# Minibinder variants against RlpA

The target is the endolytic peptidoglycan transglycosylase RlpA from Alphaproteobacteria.

Target sequence: MAGFRTAALLAALAVTAAACGSSRGIPGPTGTPYRGYIVGQPYQINGRTYYPREDLGYDRTGTASWYGSDFHGRRTANGETYDMNAMTAAHPTLPMPTIVRVTNLENGRSVIVRINDRGPFAEDRIIDMSRAGARELGFESQGLARVRVTVLREATLQLKRAAGVAAVAPPAPAVPFARAEAPR

Starting binder: MDERLDAALKMAFPYIEDNPNADPAELAREILAEYKRRRGDDGPDDDDDEILAILAEAIEQPQAALRR

The two are predicted to dock like this:
């Protein structure tokens, strides 16, 4: 019962936001929900500067964590919607999307995920998995795992090319400025 | 605080490219407030001012690069 009430409240808020569209204060990330291929700008947190860049030879080990329901339904850094049940991850510097294989070095399991978000922002962690990713890697309940992260070059290049084609294809703007959607 | 800060920073990234001219401090306040609402904690916290300052810095630098 409590779960349904919470879900109903979230659903009602979402419907209200969709219906009103423009009633928020400072506009959130309500523009194009998908941006194709994003390398990103340098950014600084507490004196540490991060330099997003392409790195098709990326192969690093480190600690993975995962992030959960607090983010479910929010926009990710590349404009997708975070779905904790999808095979995605956050990375501080790889472009979005990048396709990576993540291998749990403690149990030998591997998954393939799409980088669609930024983070983690801590020196002791190199990747934040979706909940589904952490579950498939077998570390959801433990919270952390030692992993190897490798970029899958060809899969990444296929998505980069597809993003270029999608960016050229003209998705209709949601509404031309002077006209509403065509009458039905 | 580190978990709260990390989460708030992650939530900030969708705003940066879409709002290059918005006030970073106001964005930071909205982001932290939304994070708290999703966790069910709308009250003040001892480290909120520090988190807001770090968020505003992280937002402002890329905004300035995009405006140039």
């Amino acid at each position: 019962m409590a779960g349904f009430r919470t879900a109903a409240l979230l659903a009602a808020l979402a419907v209200t936001a969709a219906a009103c569209g423009s009633s928020r204060g400072i506009p959130g990330p309500t523009g194009t929900p998908y941006r194709g291929y994003i390398v990103g700008q340098p950014y600084q947190i507490n004196g540490r500067t991060y330099y997003p860049r392409e790195d098709l030879g990326y192969d690093r080990t480190g600690t993975a964590s995962w992030y959960g329901s607090d983010f479910h339904g929010r926009r990710t850094a590349n404009g997708e919607t975070y779905d904790m049940n999808a095979m995605t991850a956050a990375h501080p510097t790889l472009p979005m999307p990048t396709i990576v294989r993540v291998t749990n070095l403690e149990n030998g399991r591997s998954v393939i995920v799409r980088i669609n978000d930024r983070g983690p922002f801590a020196e002791d962690r190199i990747i934040d998995m979706s909940r589904a990713g952490a579950r498939e890697l077998g570390f959801e309940s433990q919270g952390l795992a030692r992993v190897r992260v490798t970029v899958l070059r060809e899969a990444t290049l296929q998505l980069k090319r597809a993003a270029g084609v999608a960016a050229v294809a003209p998705p209709a703007p949601a509404v031309p400025f002077a006209r509403a959607e065509a009458p039905r | 605080m580190d978990e709260r800060l990390d989460a708030a920073l992650k939530m900030a990234f969708p705003y940066i490219e879409d709002n290059p001219n918005a006030d970073p401090a106001e964005l930071a306040r909205e982001i932290l407030a939304e994070y708290k609402r999703r966790r069910g904690d709308d009250g003040p916290d001892d480290d909120d001012d520090e988190i807001l300052a770090i968020l505003a810095e992280a937002i402002e630098q890329p905004q300035a690069a995009l405006r140039r």

Nothing here was measured; all structures and effects on binding are model predictions.

## 1. Asp6 and Lys10

The variant has asparagine in place of both Asp6 and Lys10, which form salt bridges with target Arg125 and Asp128, respectively. Relative to the starting design, the predicted association weakens greatly. No reliable pose emerges, plausibly because neutral amides cannot sustain either bridge.

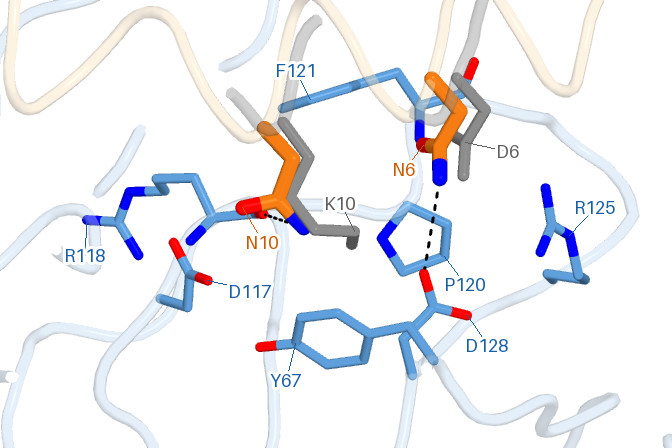
Asparagines at 6 and 10 near target Arg125 and Asp128, with old side chains gray, new ones orange and target residues blue. Here and below, any dashes link polar atoms that lie close in one sampled model; a bond that most other predictions lack is treated as absent in the text.

## 2. Leu5 and Pro14

Phenylalanine goes in place of Leu5, which has no lasting target contact, and glycine in place of Pro14, which rests against target Arg75, Thr76 and Ala77. Predicted affinity drops steeply. The model cannot place the binder confidently; losing the proline ring may contribute.

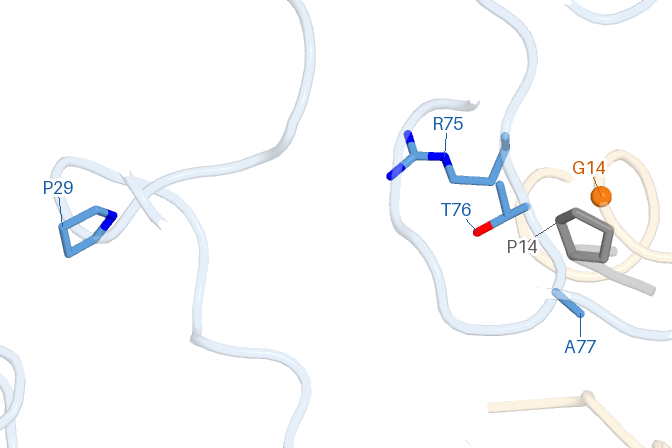
Glycine in place of Pro14, near target Arg75, Thr76 and Ala77.

## 3. Glu26 and Glu57

This variant has valine in place of Glu26, which is off the interface, and aspartate in place of Glu57, which grazes target Gln44 and Asn46. The substitutions are roughly neutral for predicted affinity. The pose shifts and Asp57 only brushes target Gln44, suggesting that neither position contributes much. The parent is retained.

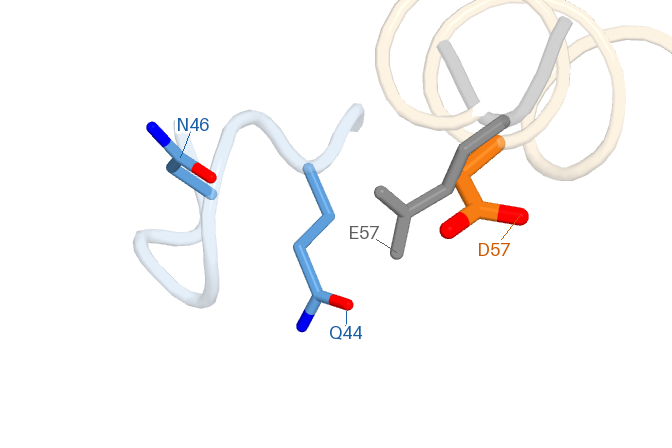
Aspartate in place of Glu57, near target Gln44 and Asn46.

## 4. Phe13 and Glu17

Arginine goes in place of Phe13, which lies against target Tyr43, Ala77, Arg118 and Phe121, and leucine in place of Glu17, the partner of target Arg35. The changes make predicted binding much weaker. No dependable pose remains. A positive charge probably suits this largely nonpolar pocket poorly, especially beside target Arg118, and leucine cannot form a salt bridge.

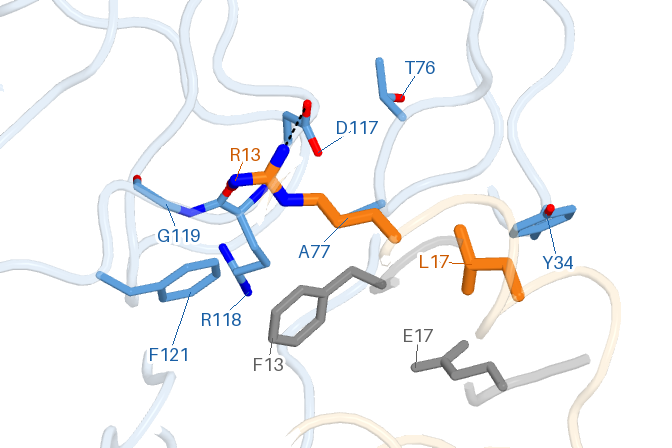
Arginine at 13 and leucine at 17, with target Ala77, Arg118 and Phe121.

## 5. Ala7 and Pro62

The changes are glycine in place of Ala7, which contacts target Phe71, and leucine in place of Pro62, which contacts target Tyr43. The modelled complex is tighter than the parent's. In a shifted pose, Gly7 hardly reaches target Phe71, binder Tyr35 now meets that ring, and Leu62 keeps the contact with target Tyr43. Leucine may fit the tyrosine better, or glycine may allow the shift. Both changes carry forward.

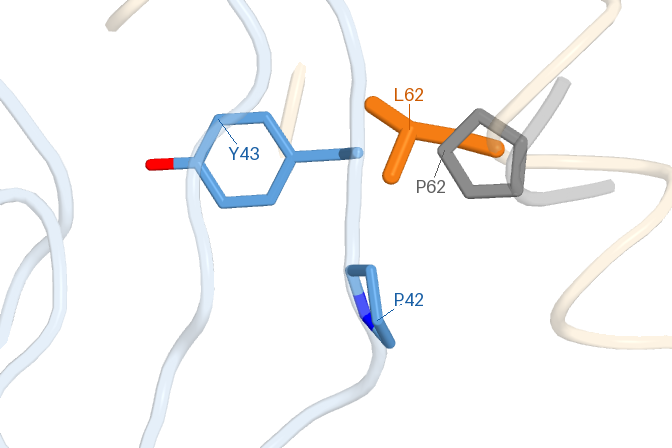
Leucine in place of Pro62, beside target Pro42 and Tyr43.

## 6. Ile16 and Gln61

Valine goes in place of Ile16, which has no stable target contact, and asparagine in place of Gln61, which hydrogen-bonds to the backbone of target Gln44. Relative to the parent, the predicted association strengthens. Asn61 keeps that bond and also nestles against the residue, while binder Ala58 gains contact with target Ile45. The shorter amide may draw helix 3 closer, though valine could contribute. This variant becomes the parent.

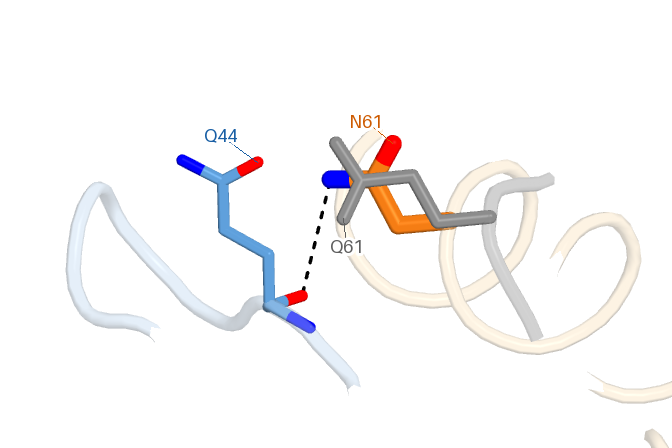
Asparagine in place of Gln61, beside target Gln44.

## 7. Ala8 and Glu60

The variant has serine in place of Ala8 and aspartate in place of Glu60; neither original residue consistently touches the target. Predicted affinity falls sharply. The new residues also stay off the interface, so contacts do not explain the loss. Both favor helices less, which might destabilize the binder.

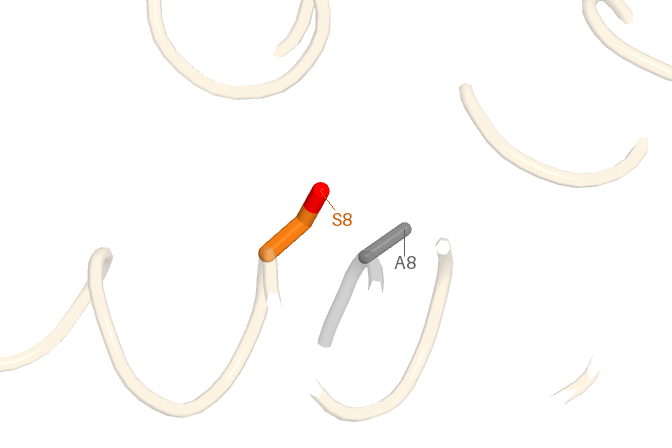
Serine in place of Ala8, with no target residue close enough to draw.

## 8. Asp6 and Asp18

Asparagine goes in place of Asp6, the partner of target Arg125, and phenylalanine in place of Asp18, which pairs with target Arg75. The substitutions greatly reduce predicted affinity. In a shifted pose, Asn6 keeps a hydrogen bond to the backbone of target Phe121 and Phe18 leans on target Arg75. These contacts apparently cannot make up for the lost salt bridges.

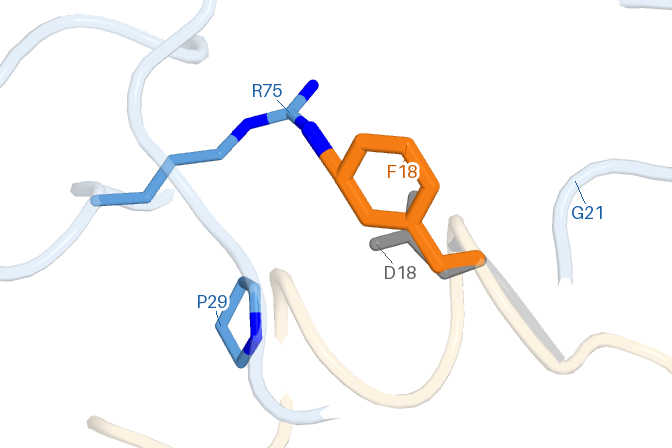
Phenylalanine in place of Asp18 near target Arg75, with the old binder laid onto the new pose.

## 9. Phe13 and Asn61

Here tyrosine goes in place of Phe13, whose pocket now includes target Ile45, and glutamate in place of Asn61, which hydrogen-bonds to the backbone of target Gln44. This makes predicted binding far weaker. The pose is uncertain. The pocket may lack room for a hydroxyl, and glutamate lacks the amide's hydrogen-bond donor.

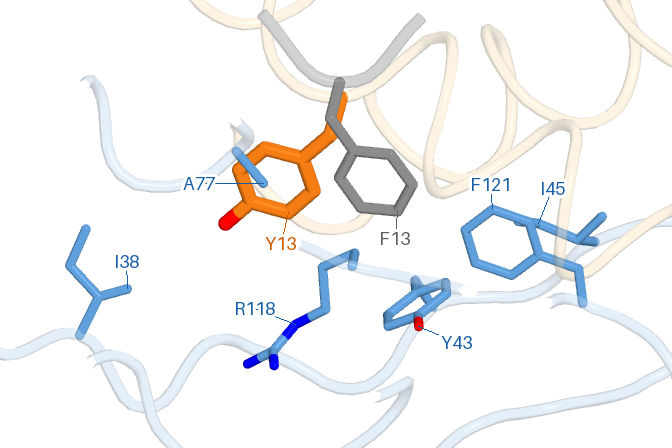
Tyrosine in place of Phe13 among target Tyr43, Ile45, Arg118 and Phe121, laid onto the parent's pose.

## 10. Gly7 and Phe13

The changes are lysine in place of Gly7, which skims target Phe71, and isoleucine in place of Phe13 in the pocket. The modelled complex is much less tight than the parent's. The binder shifts, and Lys7 reaches target Tyr67 and Phe71. Ile13 keeps target Arg118 and Phe121 but loses Tyr43, Ile45 and Ala77, so it probably underfills the pocket.

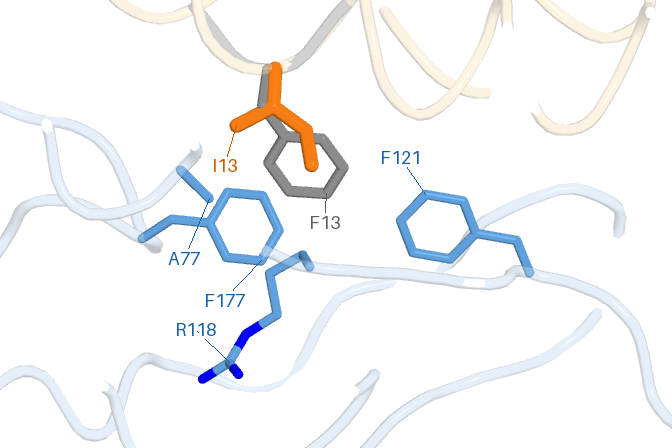
Isoleucine in place of Phe13 near target Ala77, Arg118 and Phe121, with the old binder laid onto the new pose.

## 11. Asp2 and Pro14

Serine goes in place of Asp2, which is off the interface, and glycine in place of Pro14, which rests on target Arg75. Relative to the parent, the predicted association weakens. Gly14 scarcely touches that arginine, and binder Lys10 loses its hydrogen bond to the backbone of target Arg118. As in variant 2, proline's rigidity and surface may be missed.

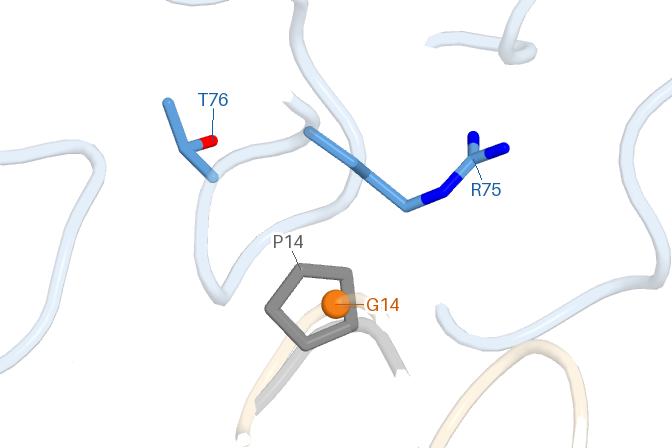
Glycine in place of Pro14, near target Arg75 and Thr76.

## 12. Lys10 and Asp18

Glutamate goes in place of both Lys10, which lies along target Tyr67 and Phe71 and pairs with Asp128, and Asp18, the partner of target Arg75. Predicted affinity plunges. The model finds no convincing pose. Position 18 keeps its charge, so the likelier cause is repulsion between Glu10 and target Asp128.

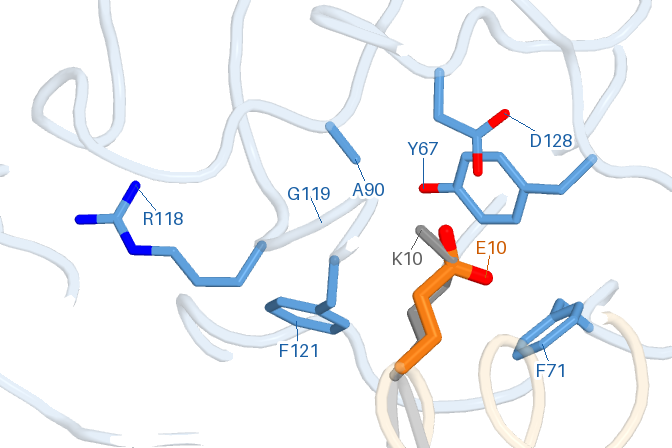
Glutamate in place of Lys10 near target Tyr67, Phe71 and Asp128, laid onto the parent's pose.

## 13. Leu9 and Phe13

The variant has proline in place of Leu9, which contacts target Ile45 and Phe121, and valine in place of Phe13, which shares those partners. The substitutions sharply reduce predicted affinity. No trustworthy pose results. Proline may distort helix 1, and valine is probably too small for the pocket.

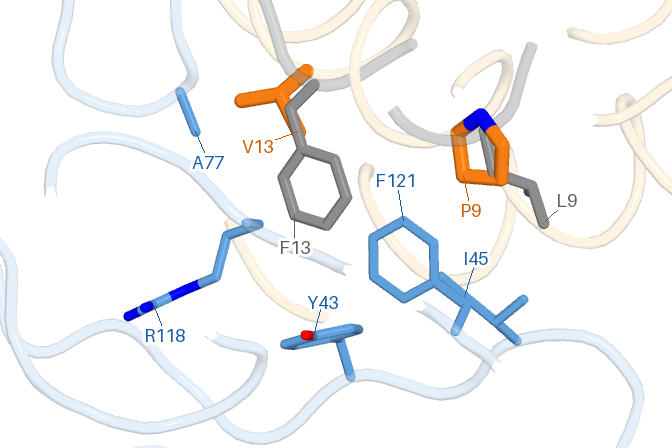
Proline at 9 and valine at 13 near target Tyr43, Ile45 and Phe121, laid onto the parent's pose.

## 14. Asp6 and Ala65

Alanine goes in place of Asp6, which engages target Pro120, Phe121 and Arg125, and leucine in place of Ala65, which grazes target Gln41 and Pro42. The changes make predicted binding much weaker. The binder's placement is unresolved. As with asparagine at 6, the missing carboxylate is a likely cause, though leucine might also crowd the target.

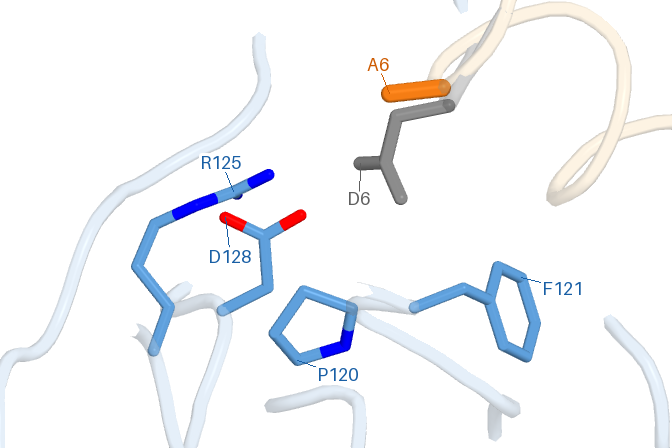
Alanine in place of Asp6 near target Pro120, Phe121, Arg125 and Asp128, laid onto the parent's pose.

## 15. Leu9 and Arg39

The changes are tyrosine in place of Leu9, which sits against target Ile45 and Phe121, and threonine in place of Arg39, which pairs with target Asp70. The modelled complex is far less tight than the parent's. Tyr9 keeps both partners and adds target Asn46, but the pose shifts and Thr39 merely brushes the target's N-terminal segment. Either the added bulk or the lost salt bridge could be responsible.

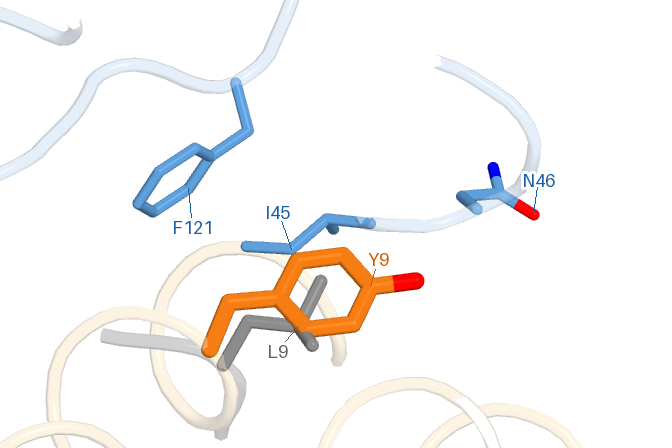
Tyrosine in place of Leu9 near target Ile45, Asn46 and Phe121, with the old binder laid onto the new pose.

## 16. Ile59 and Leu66

Valine goes in place of Ile59 and alanine in place of Leu66, both helix 3 positions without persistent target contact. Relative to the parent, the predicted association strengthens. Neither new residue engages the target, so contacts leave the gain unexplained. Both changes carry forward.

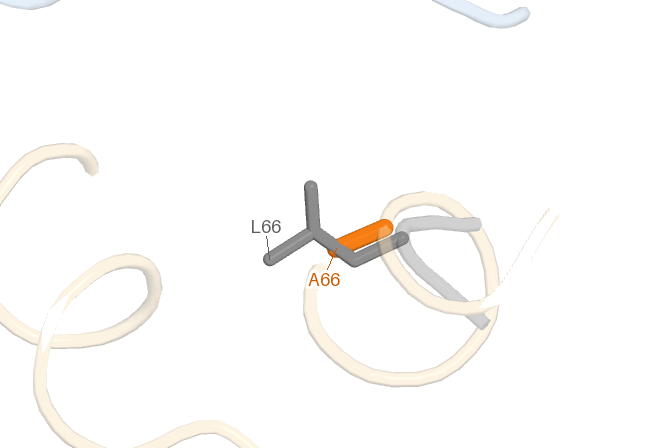
Alanine in place of Leu66, with the old binder laid onto the new pose and no target residue close enough to draw.

## 17. Met11 and Glu17

The variant has glutamate in place of Met11, which contacts target Phe71, and leucine in place of Glu17, the partner of target Arg35. Predicted affinity drops a long way. In a shifted pose, Glu11 pairs with target Arg74 and Leu17 only grazes target Arg75. The new salt bridge apparently cannot offset losing the old one and the methionine's nonpolar contact.

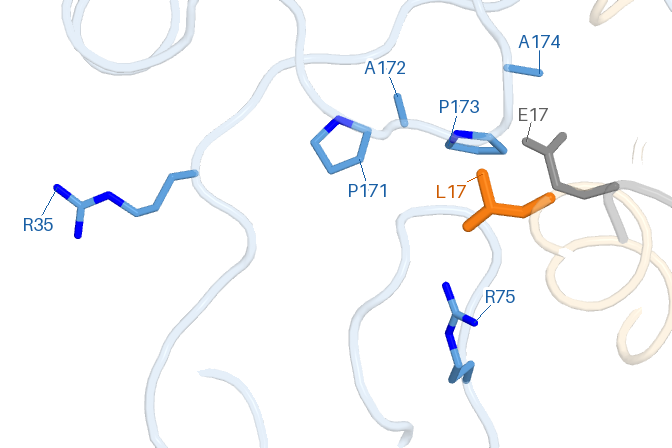
Leucine in place of Glu17, near target Arg35 and Arg75.

## What the predictions favor

The best design is variant 16, which carries Gly7, Val16, Val59, Asn61, Leu62 and Ala66. Its interface is confidently modelled, and its predicted binding is far stronger than the starting design's.

Final binder: MDERLDGALKMAFPYVEDNPNADPAELAREILAEYKRRRGDDGPDDDDDEILAILAEAVENLQAAARR

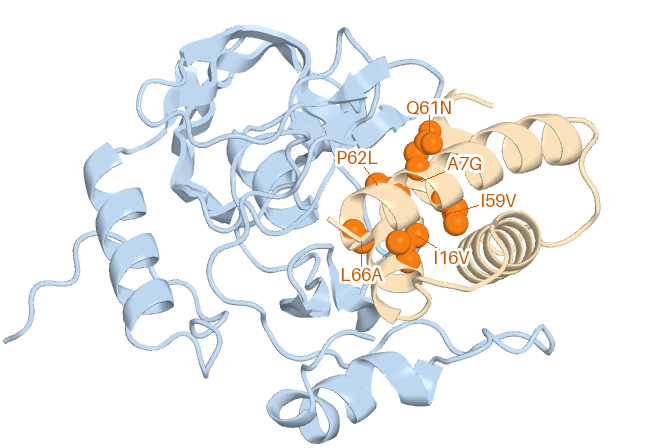
The final complex, with the target pale blue, the binder pale orange and side chains that differ from the start as orange spheres.

Changes came in pairs, so each position's role is inferred. The predictions favor a nonpolar center on helix 1: phenylalanine at 13 in the pocket of target Tyr43, Ile45, Ala77, Arg118 and Phe121, leucine at 9 beside it, methionine at 11 on target Phe71 and proline at 14 on target Arg75.

Around this center, they favor complementary charges: acids at 6, 17 and 18 for target Arg125, Arg35 and Arg75, lysine at 10 for target Asp128, and arginine at 39 for target Asp70. On helix 3, they favor a short amide at 61 for target Gln44 and leucine at 62 for target Tyr43.

The predictions argue against replacing Phe13 or Leu9, putting glycine at 14, neutralizing or reversing the paired charges, and assuming that positions off the interface can be changed freely.